A valine next to a cysteine, on an exposed loop, is the landmark of this site on rubredoxin, a small protein that holds iron with its cysteines. The binder is an antibody Fv, with residues numbered sequentially along VH and along VL.

Target sequence: MGSSTSPRMEWIWHTEVDKMAKYECQVCGYVYDEAEGDPDNDIPAGTKWEDLPDDWVCPVCGASKDQFEKIED

Starting design: VH: EVQLQQSGPELVKPGASVKISCKASGYTFERGAMNWVKQSHGKSLEWIGDIGIRKGKASYNQKFKARATLTVDKSSSTAYMELRSLTSEDSAVYYCVKPFADYLTLQLIMVWGTGTTVTVSS VL: DIVMTQSPASLAVSLGQRATISCRASKSLKYYTSNLLHWYQQKPGQPPKLLIYLASKLASGVPVRFSGSGSGTDFTLNIHPVEEEDVATYYCQHTLESPYTFGSGTKLEIK

This is the structural model for those sequences.
């Protein structure tokens, strides 16, 4: 039986870490980092973009979510 | 210190084009949008448009859309505004304007360029 | 386009007194809890400078004698006490939707 557990386990770990994304405010350049959240506005670290409330705004300039773009790596 | 240095004054004839540069220094030219604003002598400010630096996507005030082109060159940290088919109504001071997020305080900082005077003479 | 109406067009105020400048928008500038209205100061021969953003937030380095208030369509910039260096033209601007229009300006002088 093949010993495929080591490479696949490493792939799984890297894939889950790579799922944390960053979103850039197209107005002022503030970056929403899912890994950090926006704790001062009650958005805990790890909050995914799709789970942000629709009324969340850029904490710097007040831009709405539709003025953010995902940063592609 | 963040600075936006604009190109020098332009004296041009009606029907010509002008291309104004706005060179950024003191920060990484990669995020947010560069805005352009016209100020006519004795008149209020007019927003011309903006351009996202990362992807170069521009938006325009419809008043200027047919004659204005906004571009960025990330390799030189420079934004450009070209205005075509100039008339005497285009004589003005033109500003580039950049909103920034202050990383430490999360406050909005607004940096205005040095301004470029365009004079259209017959 | 959203029309931004400033009043008065000019005013003269004694040193130490209060200056009050009004800005009215033709459409509510409120987006959820934020009012997308900003104030700029322009001294003669200089580019404009941000004073107040999101209706009431004081920009970095701006003295606390400047304040902004209002919500929806009606906004006020207040300067108290007025000092000699406040001789300038003041503009409001919205950023709710393109195009981001400015008021026509209010010129402040010392009498």

That valine, target V60, lies against CDR-H3. CDR-H1 follows the target stretch from E24 to V31, CDR-H2 meets its glutamates, and VL covers the region from D54 to S64. Each step mutates the incumbent, the best design so far, which at first is the starting design. All structures and effects here are computed, and none rests on a binding measurement.

## Step 1: VL S34F

VL S34, in CDR-L1, only grazes target V57. The binder with S34F is predicted to be a much weaker hit than the incumbent. The phenylalanine does pack on V57, and VH Y103 gains a hydrogen bond to the target G29 backbone. These gains do not explain the loss, though a large ring may be hard to accommodate in this loop.

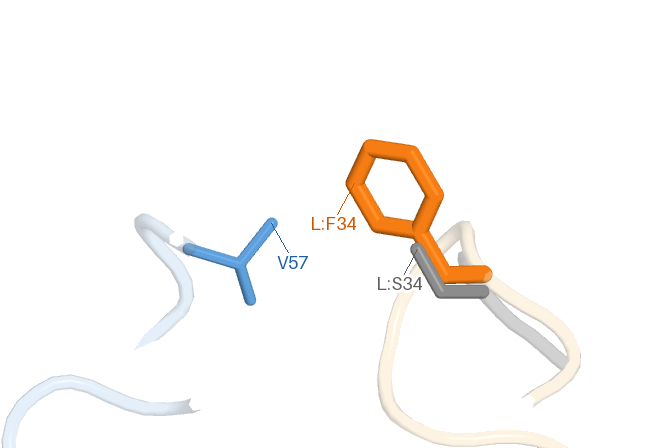
VL S34F beside target V57, with the old side chain in gray, the new one in orange and target residues in blue. Only one of the repeated predictions is pictured each time, with dashes for its possible hydrogen bonds; the text goes by what most predictions agree on, which may be fewer bonds.

## Step 2: VH L108M

VH L108, in CDR-H3, packs on target V60. In summary, L108M is a large predicted setback. Methionine reaches both V60 and C61, and VH Y103 settles against target Y30, but VH R31 loses its packing on target G29. A flexible chain may brace the loop less well than branched leucine does.

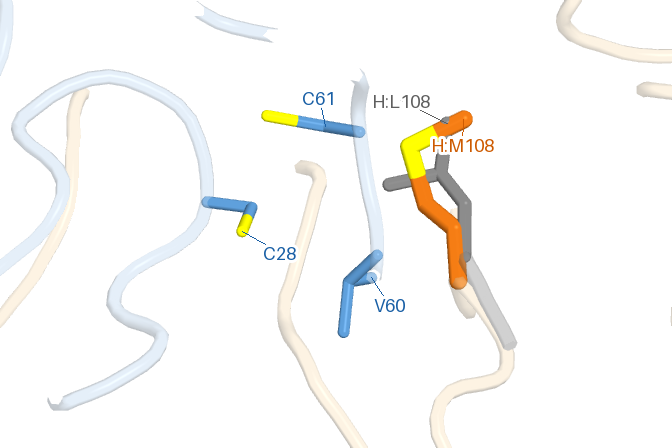
VH L108M with target C28, V60 and C61.

## Step 3: VH L106G

VH L106, also in CDR-H3, rests on target Y30 and V60. The L106G variant shows a large loss in computed affinity. Glycine makes only marginal contact with target P59 and V60. Removing the side chain probably uncovers this hydrophobic patch and may loosen the loop.

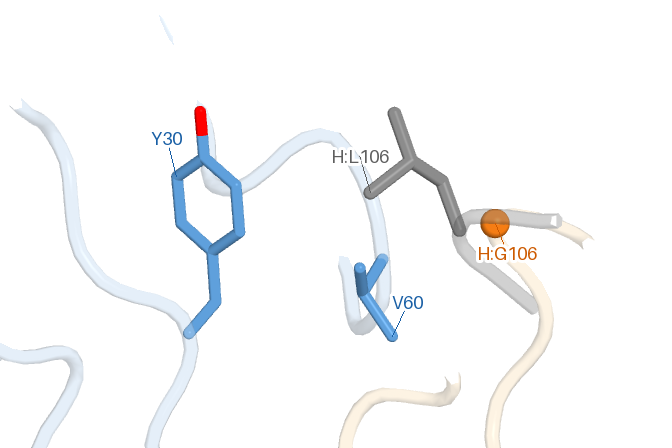
VH L106G with target Y30 and V60.

## Step 4: VH R54K

VH R54, in CDR-H2, forms a salt bridge with target E24. The likely effect of R54K is that binding gets weaker. Lysine keeps the bridge, but VH R31 loses its hydrogen bond to the target G29 backbone. Charge alone seems insufficient, and arginine's broad guanidinium group may better support the nearby geometry.

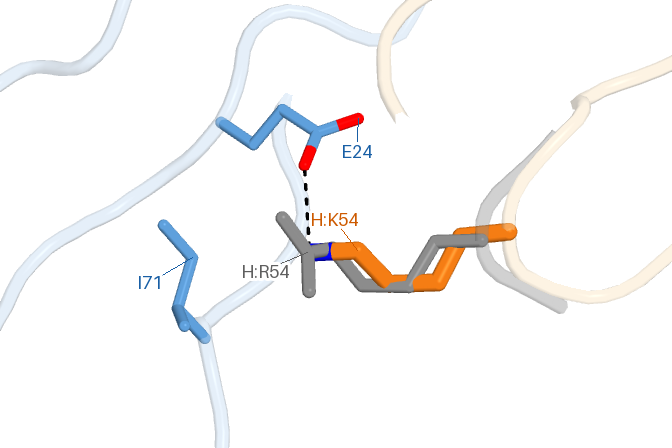
VH R54K with target E24 and I71.

## Step 5: VH P99N

VH P99, at the base of CDR-H3, lies against target V27 and C28. With P99N, the binder is a far weaker predicted hit than the incumbent. The model cannot place it reliably on the target, so new contacts are unknown. Proline plausibly supplies both a nonpolar surface and a constrained backbone, which asparagine lacks.

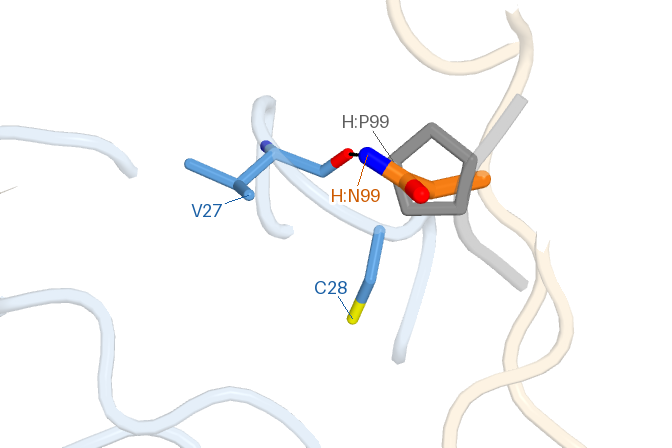
VH P99N with target V27 and C28.

## Step 6: VL Y53T

VL Y53, a framework residue, brushes target V60. Y53T amounts to a predicted setback. Threonine brushes V60 too, VH K55 gains packing on target E69, and VL K57 gains a hydrogen bond to the target P59 backbone. However, the bond from VH R31 to target G29 disappears, as in step 4. The tyrosine may help set the binder's orientation despite its slight contact.

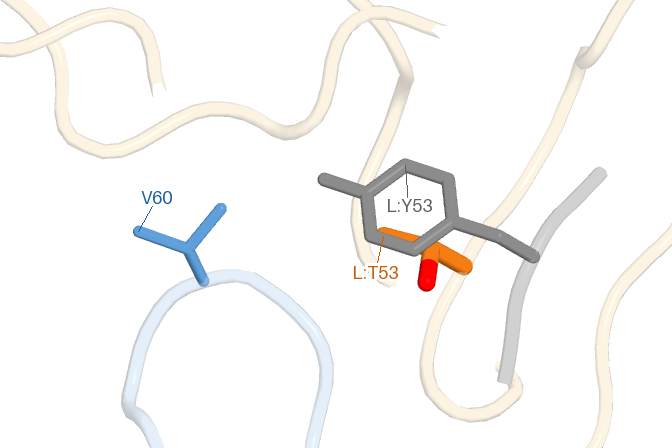
VL Y53T with target V60.

## Step 7: VH G32N

VH G32, in CDR-H1, hydrogen-bonds to target E24 through its backbone. Against the target, the G32N variant suffers a large loss in predicted affinity. No dependable binding geometry emerges. The loop runs backbone to backbone with the target at neighbouring VH A33, so there may be little room for a side chain here.

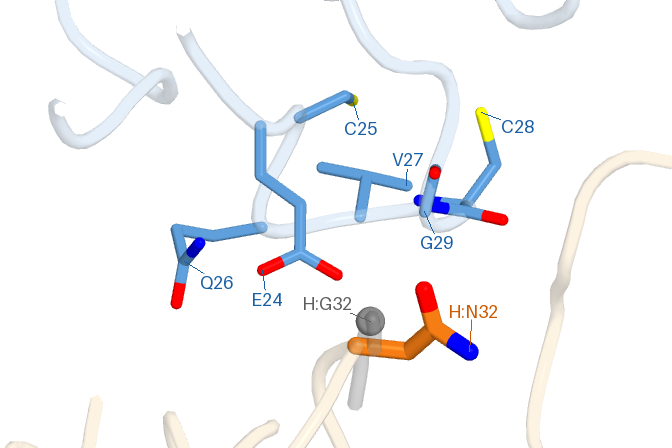
VH G32N with target E24, C25, Q26, V27, C28 and G29.

## Step 8: VH F100M, VH L106G and VL Y100R

VH F100 lightly touches target C28 and V60, VH L106 packs on Y30 and V60, and VL Y100, in CDR-L3, grazes Q67. Together, the mutations are expected to weaken binding. All the new residues make only faint contact. VH L108 gains packing on target C61, while VH A101 loses its backbone hydrogen bond with target C28. The drop is smaller than for L106G alone, so the other mutations may compensate in part, but their effects cannot be separated.

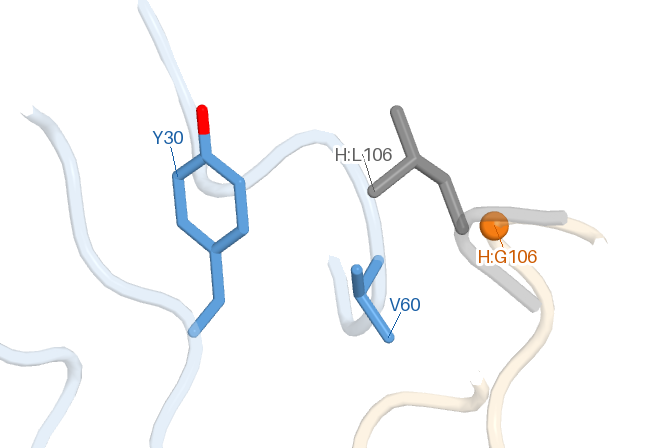
VH L106G, one of this step's mutations, with target Y30 and V60.

## Step 9: VH R31V, P99N and L106N

VH R31, in CDR-H1, packs along target E24, G29 and V31 and hydrogen-bonds to the G29 backbone. VH P99 covers target V27 and C28, and VH L106 covers Y30 and V60. This binder is modelled as a much weaker hit than the incumbent. Its placement on the target is uncertain. P99N was already damaging alone, so the result says little about the other mutations.

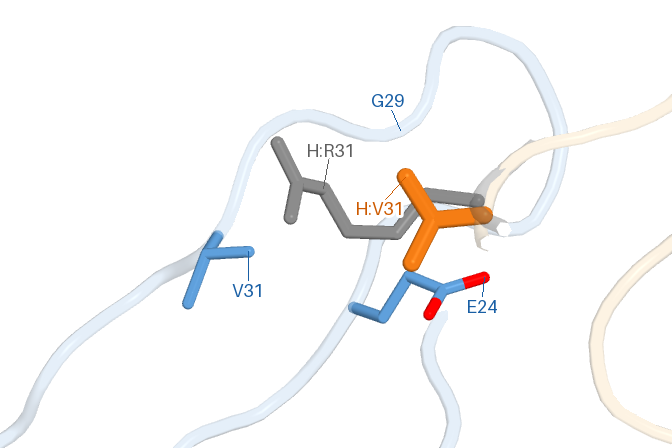
VH R31V with target E24, G29 and V31, the variant laid onto the incumbent's pose.

## Step 10: VH R31K, VL S34Q and VL L54Q

VH R31 lies along target E24, G29 and V31, VL S34 grazes V57, and VL L54, in CDR-L2, packs on C61 and G62. The combination is a major setback in the predictions. It yields no trustworthy complex. Lysine keeps the charge but not the shape of arginine, and glutamine makes a nonpolar contact polar, yet no single mutation can be blamed.

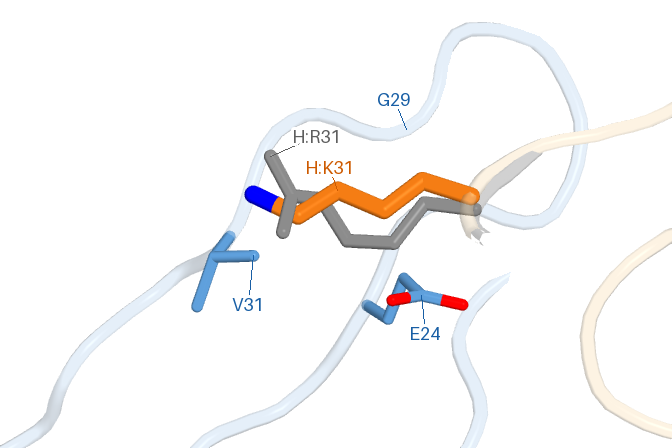
VH R31K with target E24, G29 and V31.

## Step 11: VH R31N, L106Y and Q107W

VH R31 again starts with its packing and its bond to target G29, VH L106 sits on Y30 and V60, and VH Q107 skims V60. The variant shows a steep loss in computed affinity. The model does not settle on a pose. Adjacent aromatics could crowd CDR-H3, and asparagine lacks arginine's reach, but neither explanation is tested alone.

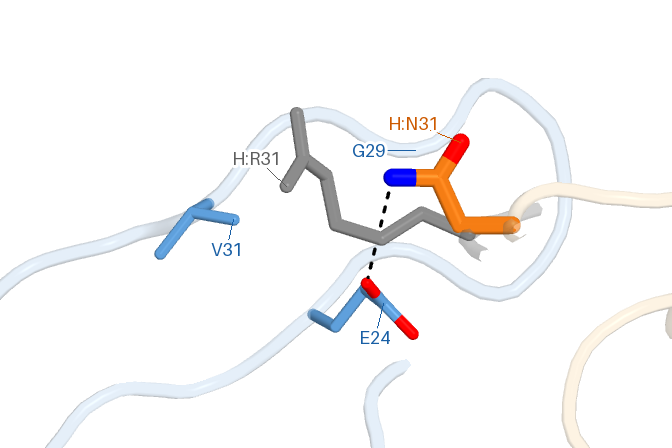
VH R31N with target E24, G29 and V31.

## Step 12: VH F100Y, VL T33R and VL L36Q

VH F100 lightly touches target C28 and V60. In CDR-L1, VL T33 has no lasting target contact, and VL L36 just reaches C61 and G62. The likely effect of these mutations is that binding gets stronger, and the variant becomes the incumbent.

VL Q36 now hydrogen-bonds to the target G62 backbone, and VH L108 adds packing on C61. VH Y100 keeps the same light contacts, and VL R33 still does not engage the target. An amide meeting exposed backbone is a plausible source of the gain, but credit belongs to the set, which is carried forward whole.

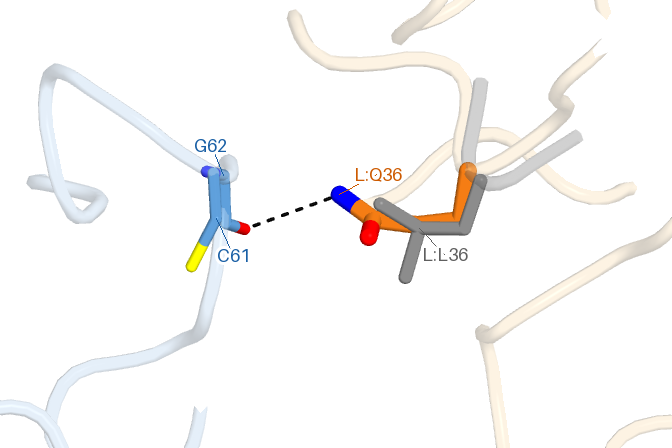
VL L36Q with target C61 and G62.

## Step 13: VL L54F

VL L54 packs on target C61 and G62. The binder with L54F is predicted to be a far weaker hit than the incumbent. Phenylalanine keeps those contacts and adds V60, so the contacts alone do not account for the result. The rigid ring may fit this tight turn less well than leucine.

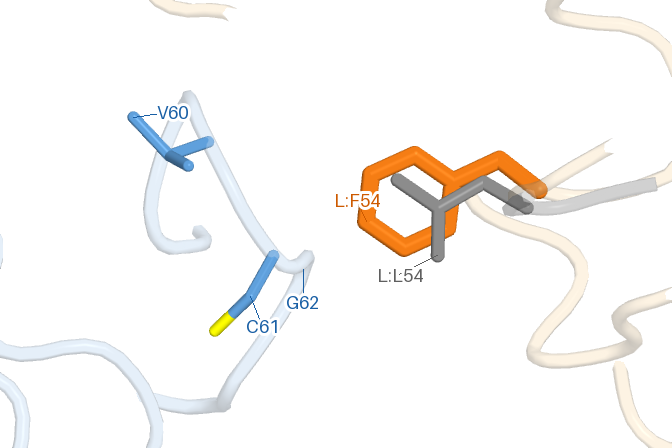
VL L54F with target V60, C61 and G62.

## Step 14: VL Y100E

VL Y100 makes glancing contact with target Q67. In summary, Y100E is predicted to be a neutral change, and it is not kept. Glutamate has no persistent target contact, which suggests that the tyrosine's touch contributes little.

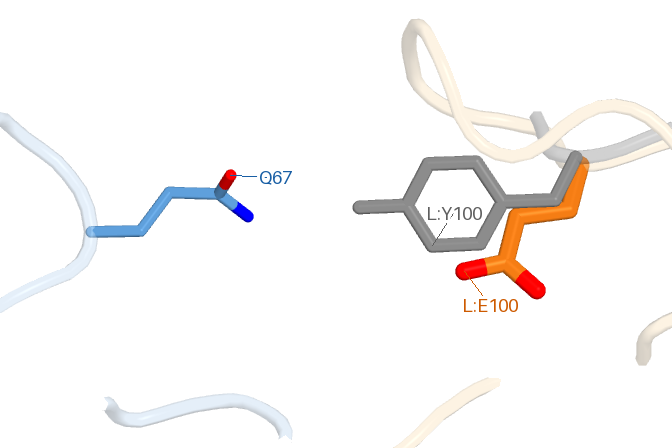
VL Y100E with target Q67.

## Step 15: VH Y103Q

VH Y103, in CDR-H3, only skims target G29 and V31. The Y103Q variant shows a gain in predicted affinity and becomes the incumbent. Glutamine packs on target Y30 and V31 and hydrogen-bonds to the V31 backbone. VH L106 adds packing on target P59, while VH L108 gives up C61. The slimmer, flexible side chain probably reaches a strand edge that the ring could not.

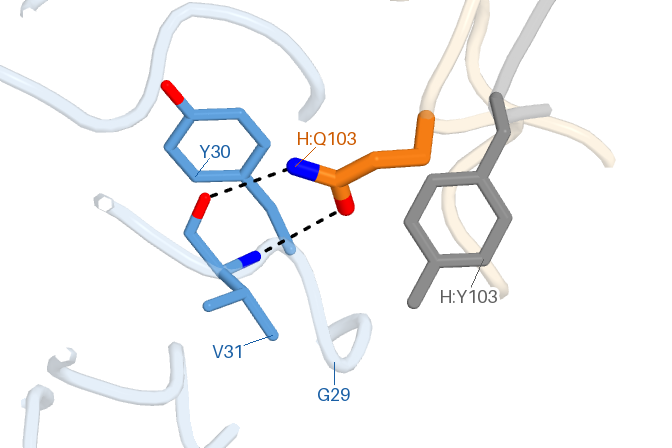
VH Y103Q with target G29, Y30 and V31.

## What this target wants

The best design overall carries VH F100Y and Y103Q with VL T33R and L36Q. It is predicted to bind far better than the starting design, with a confidently modelled interface.

Final design: VH: EVQLQQSGPELVKPGASVKISCKASGYTFERGAMNWVKQSHGKSLEWIGDIGIRKGKASYNQKFKARATLTVDKSSSTAYMELRSLTSEDSAVYYCVKPYADQLTLQLIMVWGTGTTVTVSS VL: DIVMTQSPASLAVSLGQRATISCRASKSLKYYRSNQLHWYQQKPGQPPKLLIYLASKLASGVPVRFSGSGSGTDFTLNIHPVEEEDVATYYCQHTLESPYTFGSGTKLEIK

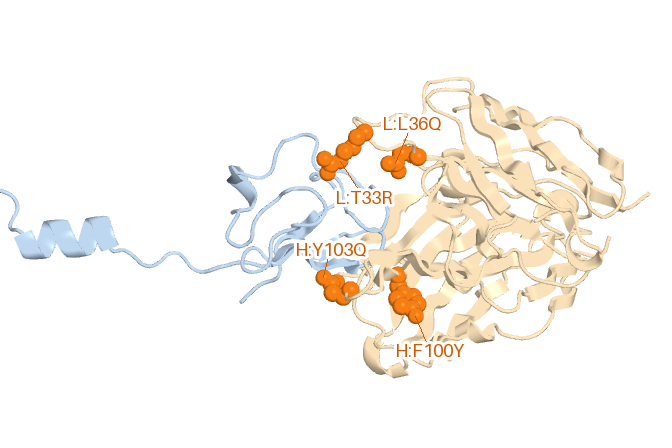
The final complex, with the target in pale blue, the binder in pale orange and side chains that differ from the start as orange spheres.

The predictions favor a compact nonpolar centre: VH P99 on target V27 and C28, VH L106 and L108 around V60, and VL L54 on C61 and G62. Around it they favor hydrogen bonds to the target backbone, from VH A33, A101 and R31 and from the glutamines at VH 103 and VL 36. The case for VH R31 and VL Q36 is less direct, since each was changed only in combinations.

Target E24 appears best served by arginine at VH 54 and glycine at VH 32. VH K55 pairs with target E69, and VL Y31 and Y32 pack on the far side of the site, though none of these is tested by mutation.

The predictions argue against phenylalanine at VL 34 or 54, methionine at VH 108, asparagine at VH 32 or 99, and trimming VH L106 or VL Y53. Extra packing does not guarantee a gain. Both modelled improvements instead include a glutamine that turns a marginal contact into a hydrogen bond with the target backbone.